The target was the HMA domain-containing protein of *Phytohabitans suffuscus*.

Target sequence: MPAAFSLTVAGMTTAFTAMDVVSIVENLPGVHRAQASVPAGRVVVDADPAGIDPHTLAAVLTTAGYPSLLEQP

Starting nanobody (VHH), numbered sequentially along the chain, as is the target: QVQLQESGGGLVQPGGSLRLSCAASGSTSSIIAIGWYRQVPGKERELVATILKDGDTFFADSARGRFTISRGNAKNTVYLQMNNLKPEDTAVYYCWSFAYRYKPSLTWGQGTQVTVSS

This is the structural model for those sequences.
């Protein structure tokens, strides 16, 4: 079953950085798609709940240079 | 650009242990996460464990407490130690790596069979 996760993402301030963030997230296993909002500094991720740990999403983005935190529902 | 070679699968009795290895080669300096998925025939792949380049680890609930994930001395080999194996752990185990420098890259291994039966 798909699930949606939201992350607060720092450094995603332009269309280019938003595309980069989306590309990073969508290339992780278990992720179906991601939608970024530059004004909100937020990424919403549609993924299999058994396919990716949400804290892994935040940690990968942080390691890639976009400090990120998993948002509470 | 990254190649993955899995090994260590096999047949084991319930309660036994196996250690899977995933050796990465090629452009490995950009790898930021390595992990394991497994697939039972007829089901979707599911997460088992992930290790990040900084050493942080994450586990699926089914693996927590029984499996560990670690990096070898050379840092290009990742091990999944599986203890107290149960028949429901029977699956093909796939190593994967996620690399990022200028663009993201996901690589999968070919899979290694783990069979747990008496």
């Amino acid at each position: 079953m798909p699930a949606a996760f939201s992350l607060t993402v720092a450094g995603m301030t332009t269309a280019f950085t938003a595309m980069d963030v989306v590309s990073i997230v969508e290339n992780l296993p278990g992720v179906h798609r991601a939608q970024a909002s530059v004004p909100a500094g937020r990424v919403v991720v549609d993924a299999d709940p058994a396919g990716i740990d949400p804290h892994t999403l935040a940690a990968v983005l942080t390691t890639a240079g976009y400090p990120s935190l998993l948002e509470q529902p | 650009q990254v190649q993955l070679q899995e090994s260590g699968g096999g047949l084991v009795q319930p309660g036994g242990s196996l250690r899977l290895s995933c050796a990465a080669s090629g452009s490995t300096s950009s790898i930021i996460a390595i992990g394991w998925y497994r697939q039972v025939p007829g089901k979707e792949r599911e997460l088992v464990a992930t290790i990040l380049k900084d050493g942080d680890t994450f586990f699926a609930d089914s693996a927590r407490g029984r499996f560990t994930i670690s990096r070898g001395n050379a840092k290009n080999t990742v091990y999944l130690q599986m203890n107290n194996l149960k028949p429901e752990d029977t699956a093909v185990y796939y190593c994967w790596s996620f690399a990022y420098r200028y663009k993201p890259s996901l690589t999968w291994g070919q899979g290694t069979q783990v069979t747990v039966s008496s």

All structures and binding outcomes described here were predicted from modelled complexes, and none was measured.

L52->F + Y100->I made the starting design a far poorer predicted binder. Binder L52, in CDR2, had rested against target A59, while Y100, in CDR3, had hydrogen-bonded to target D20 and lain against D20, I24 and A64. Isoleucine cannot supply that bond, but the variant could not be placed reliably on the target, and neither substitution could be singled out. The starting sequence remained the working design.

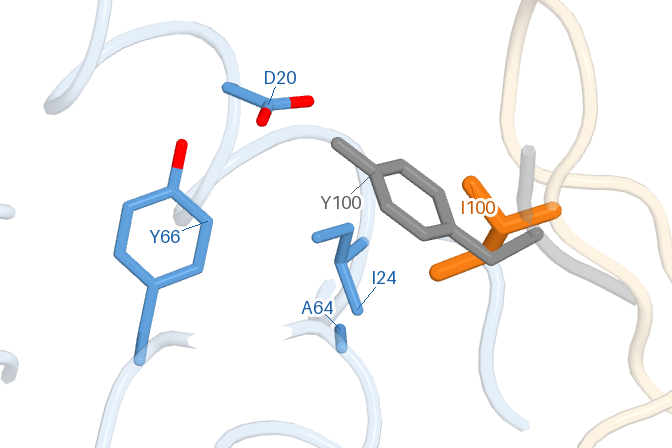
Binder Y100->I is shown with target D20, I24, A64 and Y66, with the old side chain gray, the new one orange and target residues blue. These views use one predicted model apiece and draw its polar contacts as dashes; the description keeps to bonds found in a majority of the models.

With F58->M, predicted affinity was essentially unchanged. This CDR2 phenylalanine had covered H55, T56 and A59 on a target helix, and methionine retained H55 and T56. A flexible hydrophobic side chain could apparently stand in for the ring, but it offered no advantage and F58 was kept.

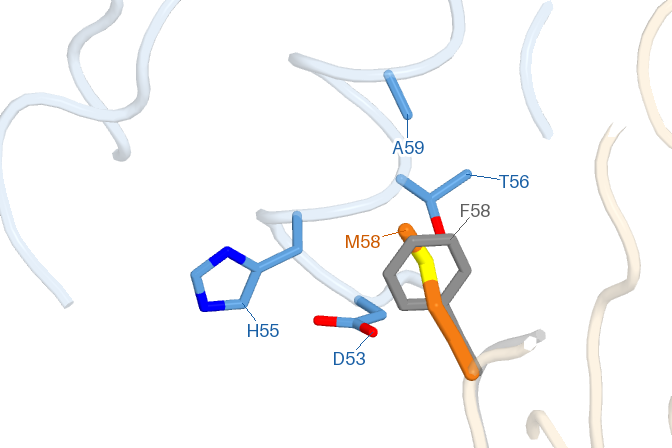
Binder F58->M is shown beside target D53, H55, T56 and A59.

F98->L + Y100->K raised predicted affinity sharply. In CDR3, binder F98 had contacted target I24, N27, L28 and V60, whereas leucine met only N27 and L28. Lysine replaced the tyrosine's hydrogen bond to target D20 with a salt bridge and stayed against I24. Elsewhere, binder Y37 lost its contacts with target G51, and binder E44 no longer lay near the similarly charged target D48. Charge pairing and reduced bulk may both have helped, and the pair entered the working design.

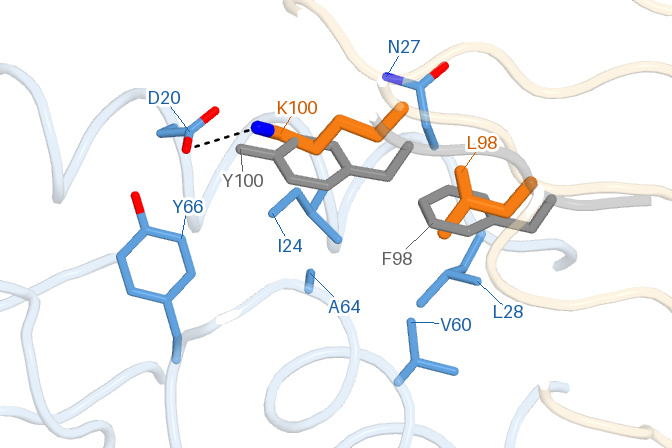
Binder F98->L + Y100->K is shown with target D20, I24, N27, L28, V60, A64 and Y66.

A33->F + F58->H gave a much poorer predicted binder and was discarded. Binder A33, in CDR1, had only grazed target V60, and F58 had lain on target T56 and A59. No dependable arrangement emerged for the variant, so crowding at position 33 and added polarity at position 58 remained only possible explanations.

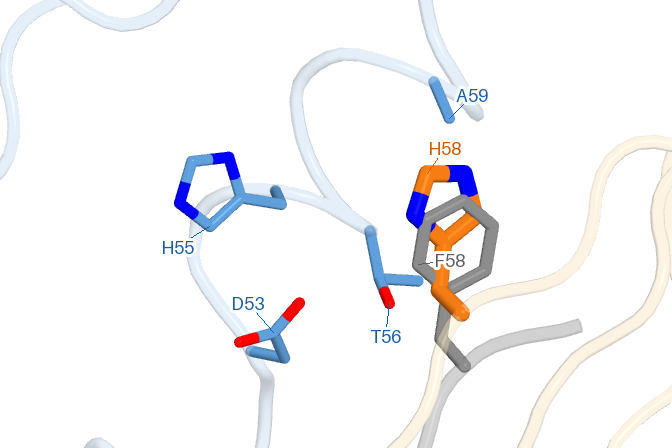
Binder F58->H is shown near target D53, H55, T56 and A59.

For Y102->F + L106->I, predicted affinity fell steeply. In CDR3, binder Y102 had made marginal contact with target D20, and L106 had leaned on target N27 and P29. Removing a hydroxyl and moving a side-chain branch are modest changes, yet together they left the binding geometry uncertain. The cause was unresolved, and neither was adopted.

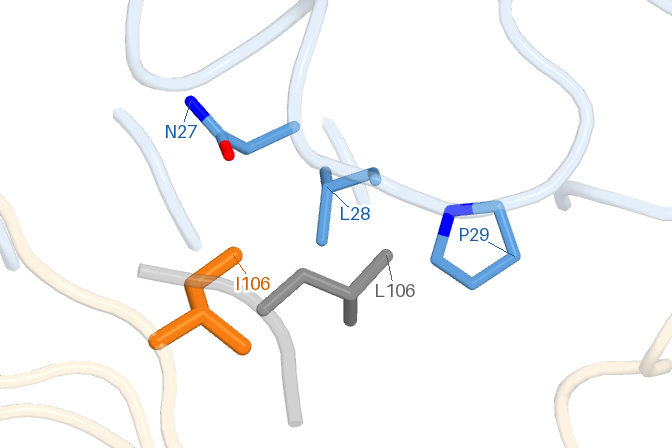
Binder L106->I is shown alongside target N27, L28 and P29.

S105->F also caused a large fall in predicted affinity. Serine and phenylalanine both merely brushed target N27, so the contacts did not explain the result. A bulky ring may have been hard to accommodate in this part of CDR3, and the working design kept its serine.

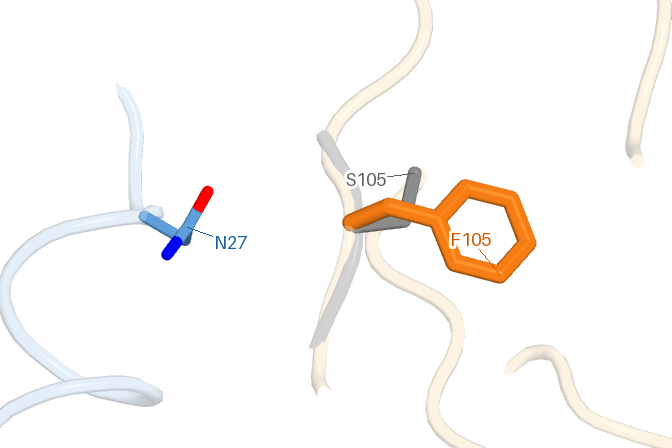
Binder S105->F is shown next to target N27.

L52->I was neither a better nor a poorer predicted binder. Isoleucine preserved the leucine's contact with target A59 and reached T63, one helical turn along, while binder E44 again approached target D48. The extra packing may have been offset by repulsion between these acidic residues, or may simply have been worth little. The substitution was not carried forward.

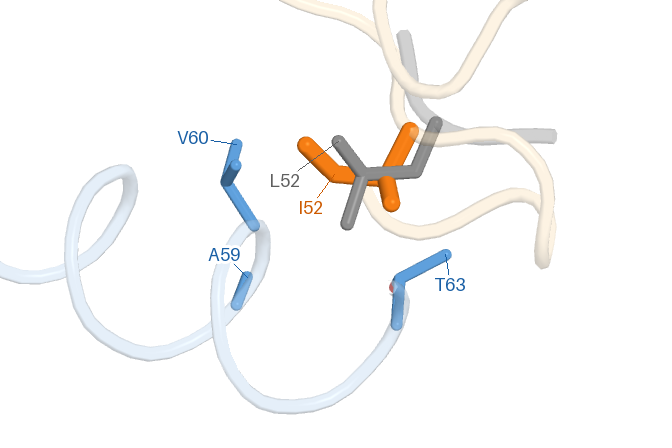
Binder L52->I is shown with target A59, V60 and T63.

T50->S + F58->Y lowered predicted affinity greatly, leaving the working design unchanged. In CDR2, binder T50 had touched target T56, and F58 had covered T56 and A59. Losing a methyl group and gaining a hydroxyl might have disturbed this shared patch, but the modelled complex was too uncertain to show how.

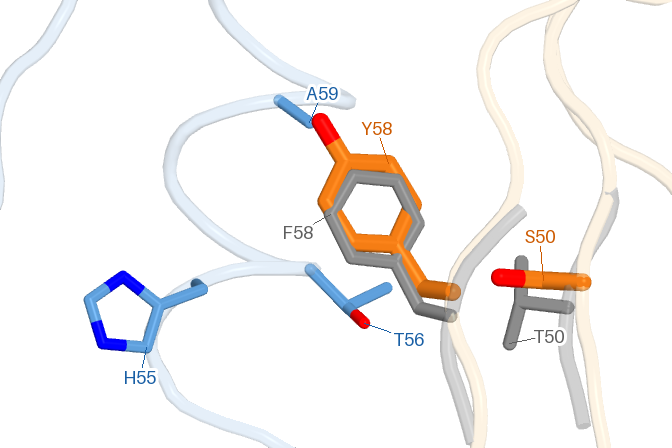
Binder T50->S + F58->Y is shown beside target H55, T56 and A59.

A33->V + K103->Y produced a better predicted binder, and both substitutions joined the working design. Valine settled against target V60, which alanine had scarcely reached, whereas neither residue at binder position 103 contacted the target consistently. Binder I32 also gained contact with V60, and binder Y37 formed hydrogen bonds to the target backbone at G30 and G51. Packing was lost between binder T50 and target T56, and between binder L106 and target N27. Better filling around V60 was a plausible explanation, although an indirect contribution from Y103 could not be excluded.

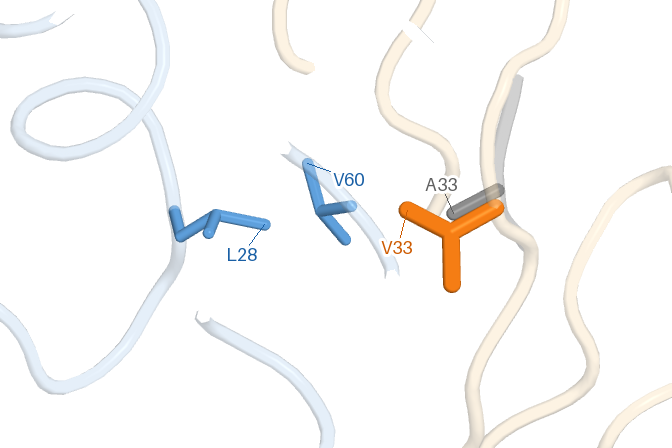
Binder A33->V is shown near target L28 and V60.

After L52->N + F58->L, predicted affinity dropped markedly. Binder L52 had contacted target A59 and V60, while F58 had spanned target D53, H55, T56 and A59. A polar amide and a smaller side chain could have weakened the hydrophobic cover over this helix, though no trustworthy placement was available to support that reading. The variant was set aside.

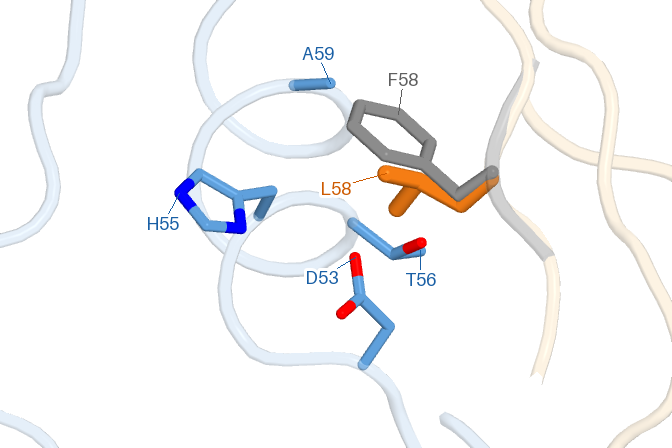
Binder F58->L is shown with target D53, H55, T56 and A59, with the variant superimposed on the earlier design's pose.

L52->Y + P104->A was a far poorer predicted binder and was not retained. Binder L52 had sat against target A59 and V60, and P104 against S23, I24 and N27 on the other target helix. The new contacts could not be established. Tyrosine may have been too large, or CDR3 may have lost the packing and backbone restraint of proline.

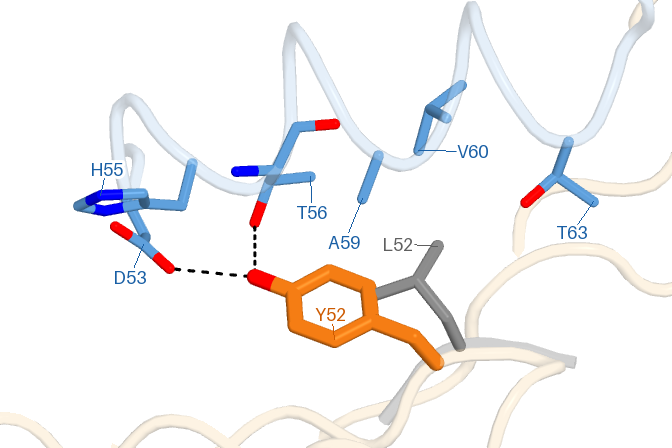
Binder L52->Y is shown among target D53, H55, T56, A59, V60 and T63.

With K100->Y + L106->G, predicted affinity fell. The restored tyrosine exchanged the salt bridge to target D20 for a hydrogen bond and lay against D20, I24 and A64. Glycine gave up the leucine's contact with target P29 and only skimmed N27. Binder I32 also lost target V60, and binder Y37 lost hydrogen bonds to the target backbone at P29 and G30. Either substitution could have contributed, and K100 and L106 stayed.

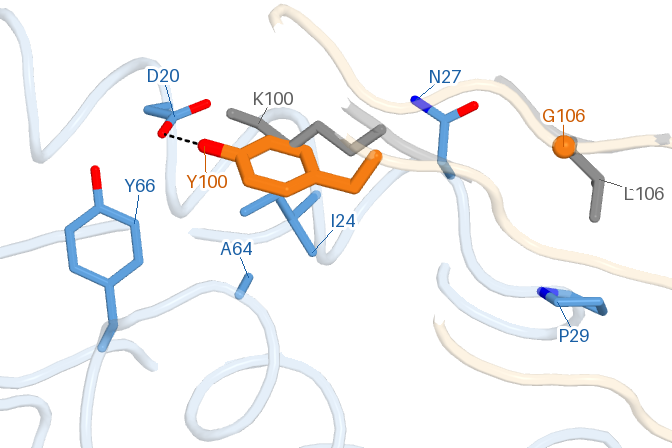
Binder K100->Y + L106->G is shown with target D20, I24, N27, P29, A64 and Y66.

I32->F + K53->H brought a steep decline in predicted affinity. In CDR1, phenylalanine met target V60 and T63 as isoleucine had, while in CDR2, histidine nearly lost the lysine's contact with T63. Binder L52 shifted from V60 to T63, binder T50 lost its hydrogen bond to target T56, and binder L47 parted from target G51. These scattered changes suggested a disturbed fit along the helix, and the pair was rejected.

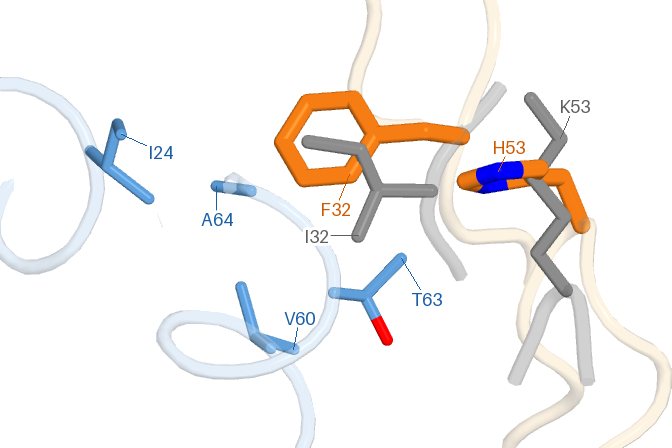
Binder I32->F + K53->H is shown beside target I24, V60, T63 and A64.

L52->V raised predicted affinity and became part of the working design. Valine kept target A59 and traded V60 for T63, while binder T50 regained its packing against target T56. Isoleucine had also reached T63 without benefit, albeit in an earlier working design, so that contact alone was an insufficient explanation. The smaller valine may have let CDR2 sit more comfortably against the helix.

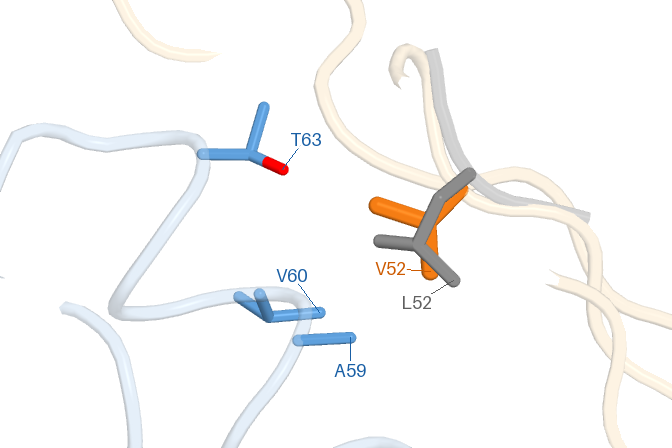
Binder L52->V is shown alongside target A59, V60 and T63.

L106->F yielded a much poorer predicted binder, so leucine was retained. It had rested on target P29, a residue also contacted by binder Y37, W96 and W108. Another aromatic ring may have overcrowded this cluster, although the variant's position on the target could not be determined with confidence.

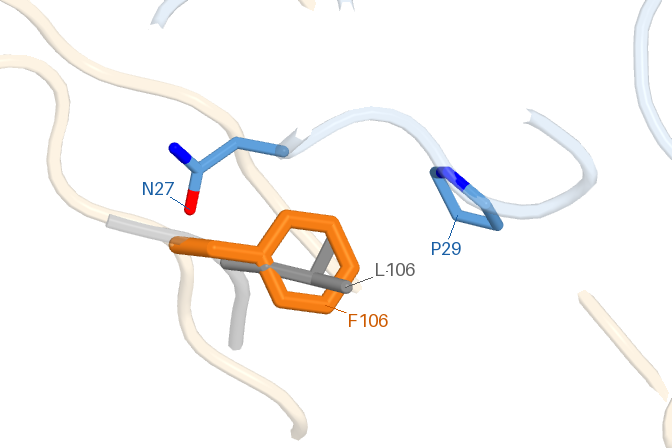
Binder L106->F is shown near target N27 and P29.

The reversion L98->F sent predicted affinity sharply down. Phenylalanine kept target N27 and L28 and recovered I24 and V60, but binder V52 lost target T63 and binder W96 lost target L28. The larger ring thus seemed to gain contacts at the expense of the surrounding fit. Because it was the only substitution, this variant showed that leucine itself was favored in the working design, and L98 stayed.

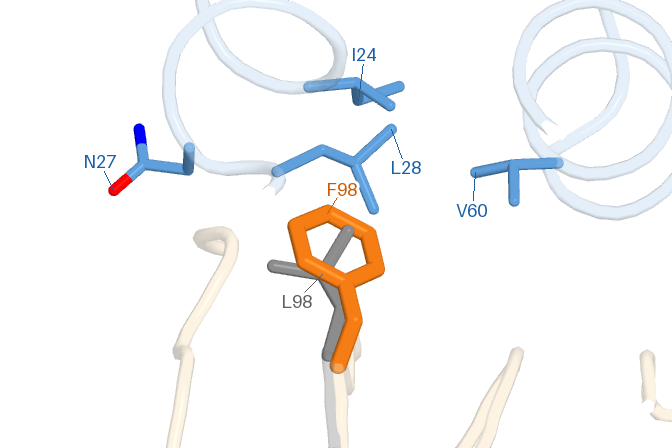
Binder L98->F is shown with target I24, N27, L28 and V60.

I32->K + F58->G resulted in a far poorer predicted binder and was dropped. Binder I32 had lain against target V60 and T63, whereas lysine hardly reached T63. Glycine made no lasting contact where F58 had covered target H55, T56 and A59. The loss of hydrophobic packing at both ends of this helix probably accounted for the fall, though the two effects could not be separated.

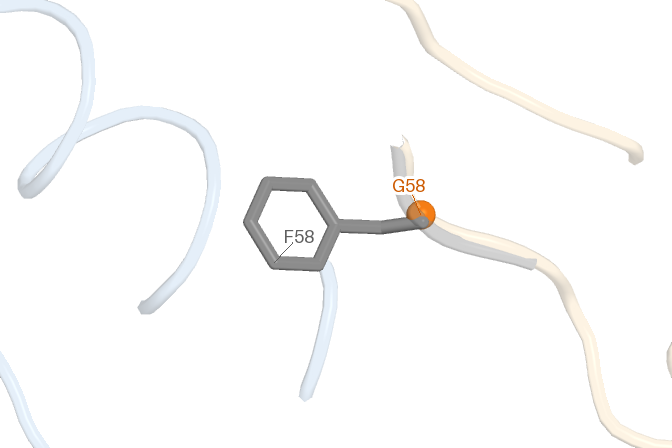
Binder F58->G is shown with the old binder superimposed on the new pose and no target residue near enough to be drawn.

The best design overall carried A33->V + L52->V + F98->L + Y100->K + K103->Y. It was a far better predicted binder than the starting nanobody, and its interface was modelled with confidence.

Final sequence: QVQLQESGGGLVQPGGSLRLSCAASGSTSSIIVIGWYRQVPGKERELVATIVKDGDTFFADSARGRFTISRGNAKNTVYLQMNNLKPEDTAVYYCWSLAKRYYPSLTWGQGTQVTVSS

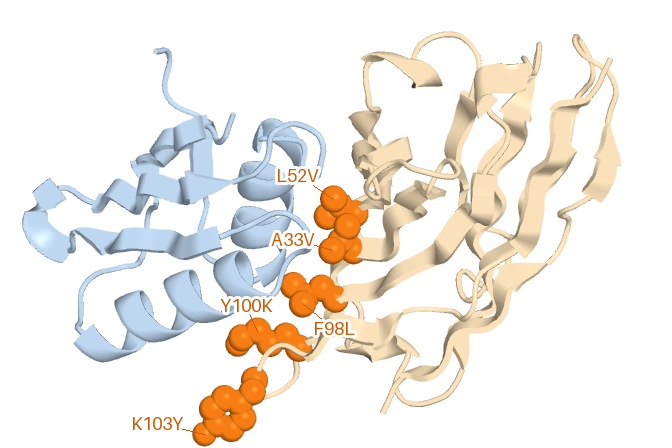
The whole final complex is shown with the target pale blue, the binder pale orange and the side chains that differ from the start as orange spheres.

Taken together, the predictions favored compact hydrophobic side chains against the target's two helices, with a positive charge beside target D20. On the helix bearing D20, I24 and N27, the preferred binder combined lysine at position 100 for the salt bridge, leucine at 98 and the original proline at 104. Of these, only the preference for leucine over phenylalanine was tested alone.

Along the target helix from H55 to A64, the predictions favored valine at binder position 52, supported by aliphatic I32 and V33 around target V60 and a hydrogen bond from binder T50 to target T56. Binder position 58 suited a sizeable hydrophobic residue, with phenylalanine and methionine about equal. The target's loops were held largely by unchanged residues: binder Y37, W96, L106 and W108 surrounded target P29, Y37 hydrogen-bonded to the target backbone at G30 and G51, and the backbone of binder L47 paired with that of target A50.

The clearest thing to avoid was phenylalanine at binder position 98, 105 or 106, each of which greatly lowered predicted affinity by itself. Aromatic residues at 32, 33 or 52, and polar or charged ones at 32 or 52, also appeared only in much poorer predicted binders, though always with a second substitution. In these models, a side chain that fitted with its neighbors appeared to be worth more than one that simply touched more of the target.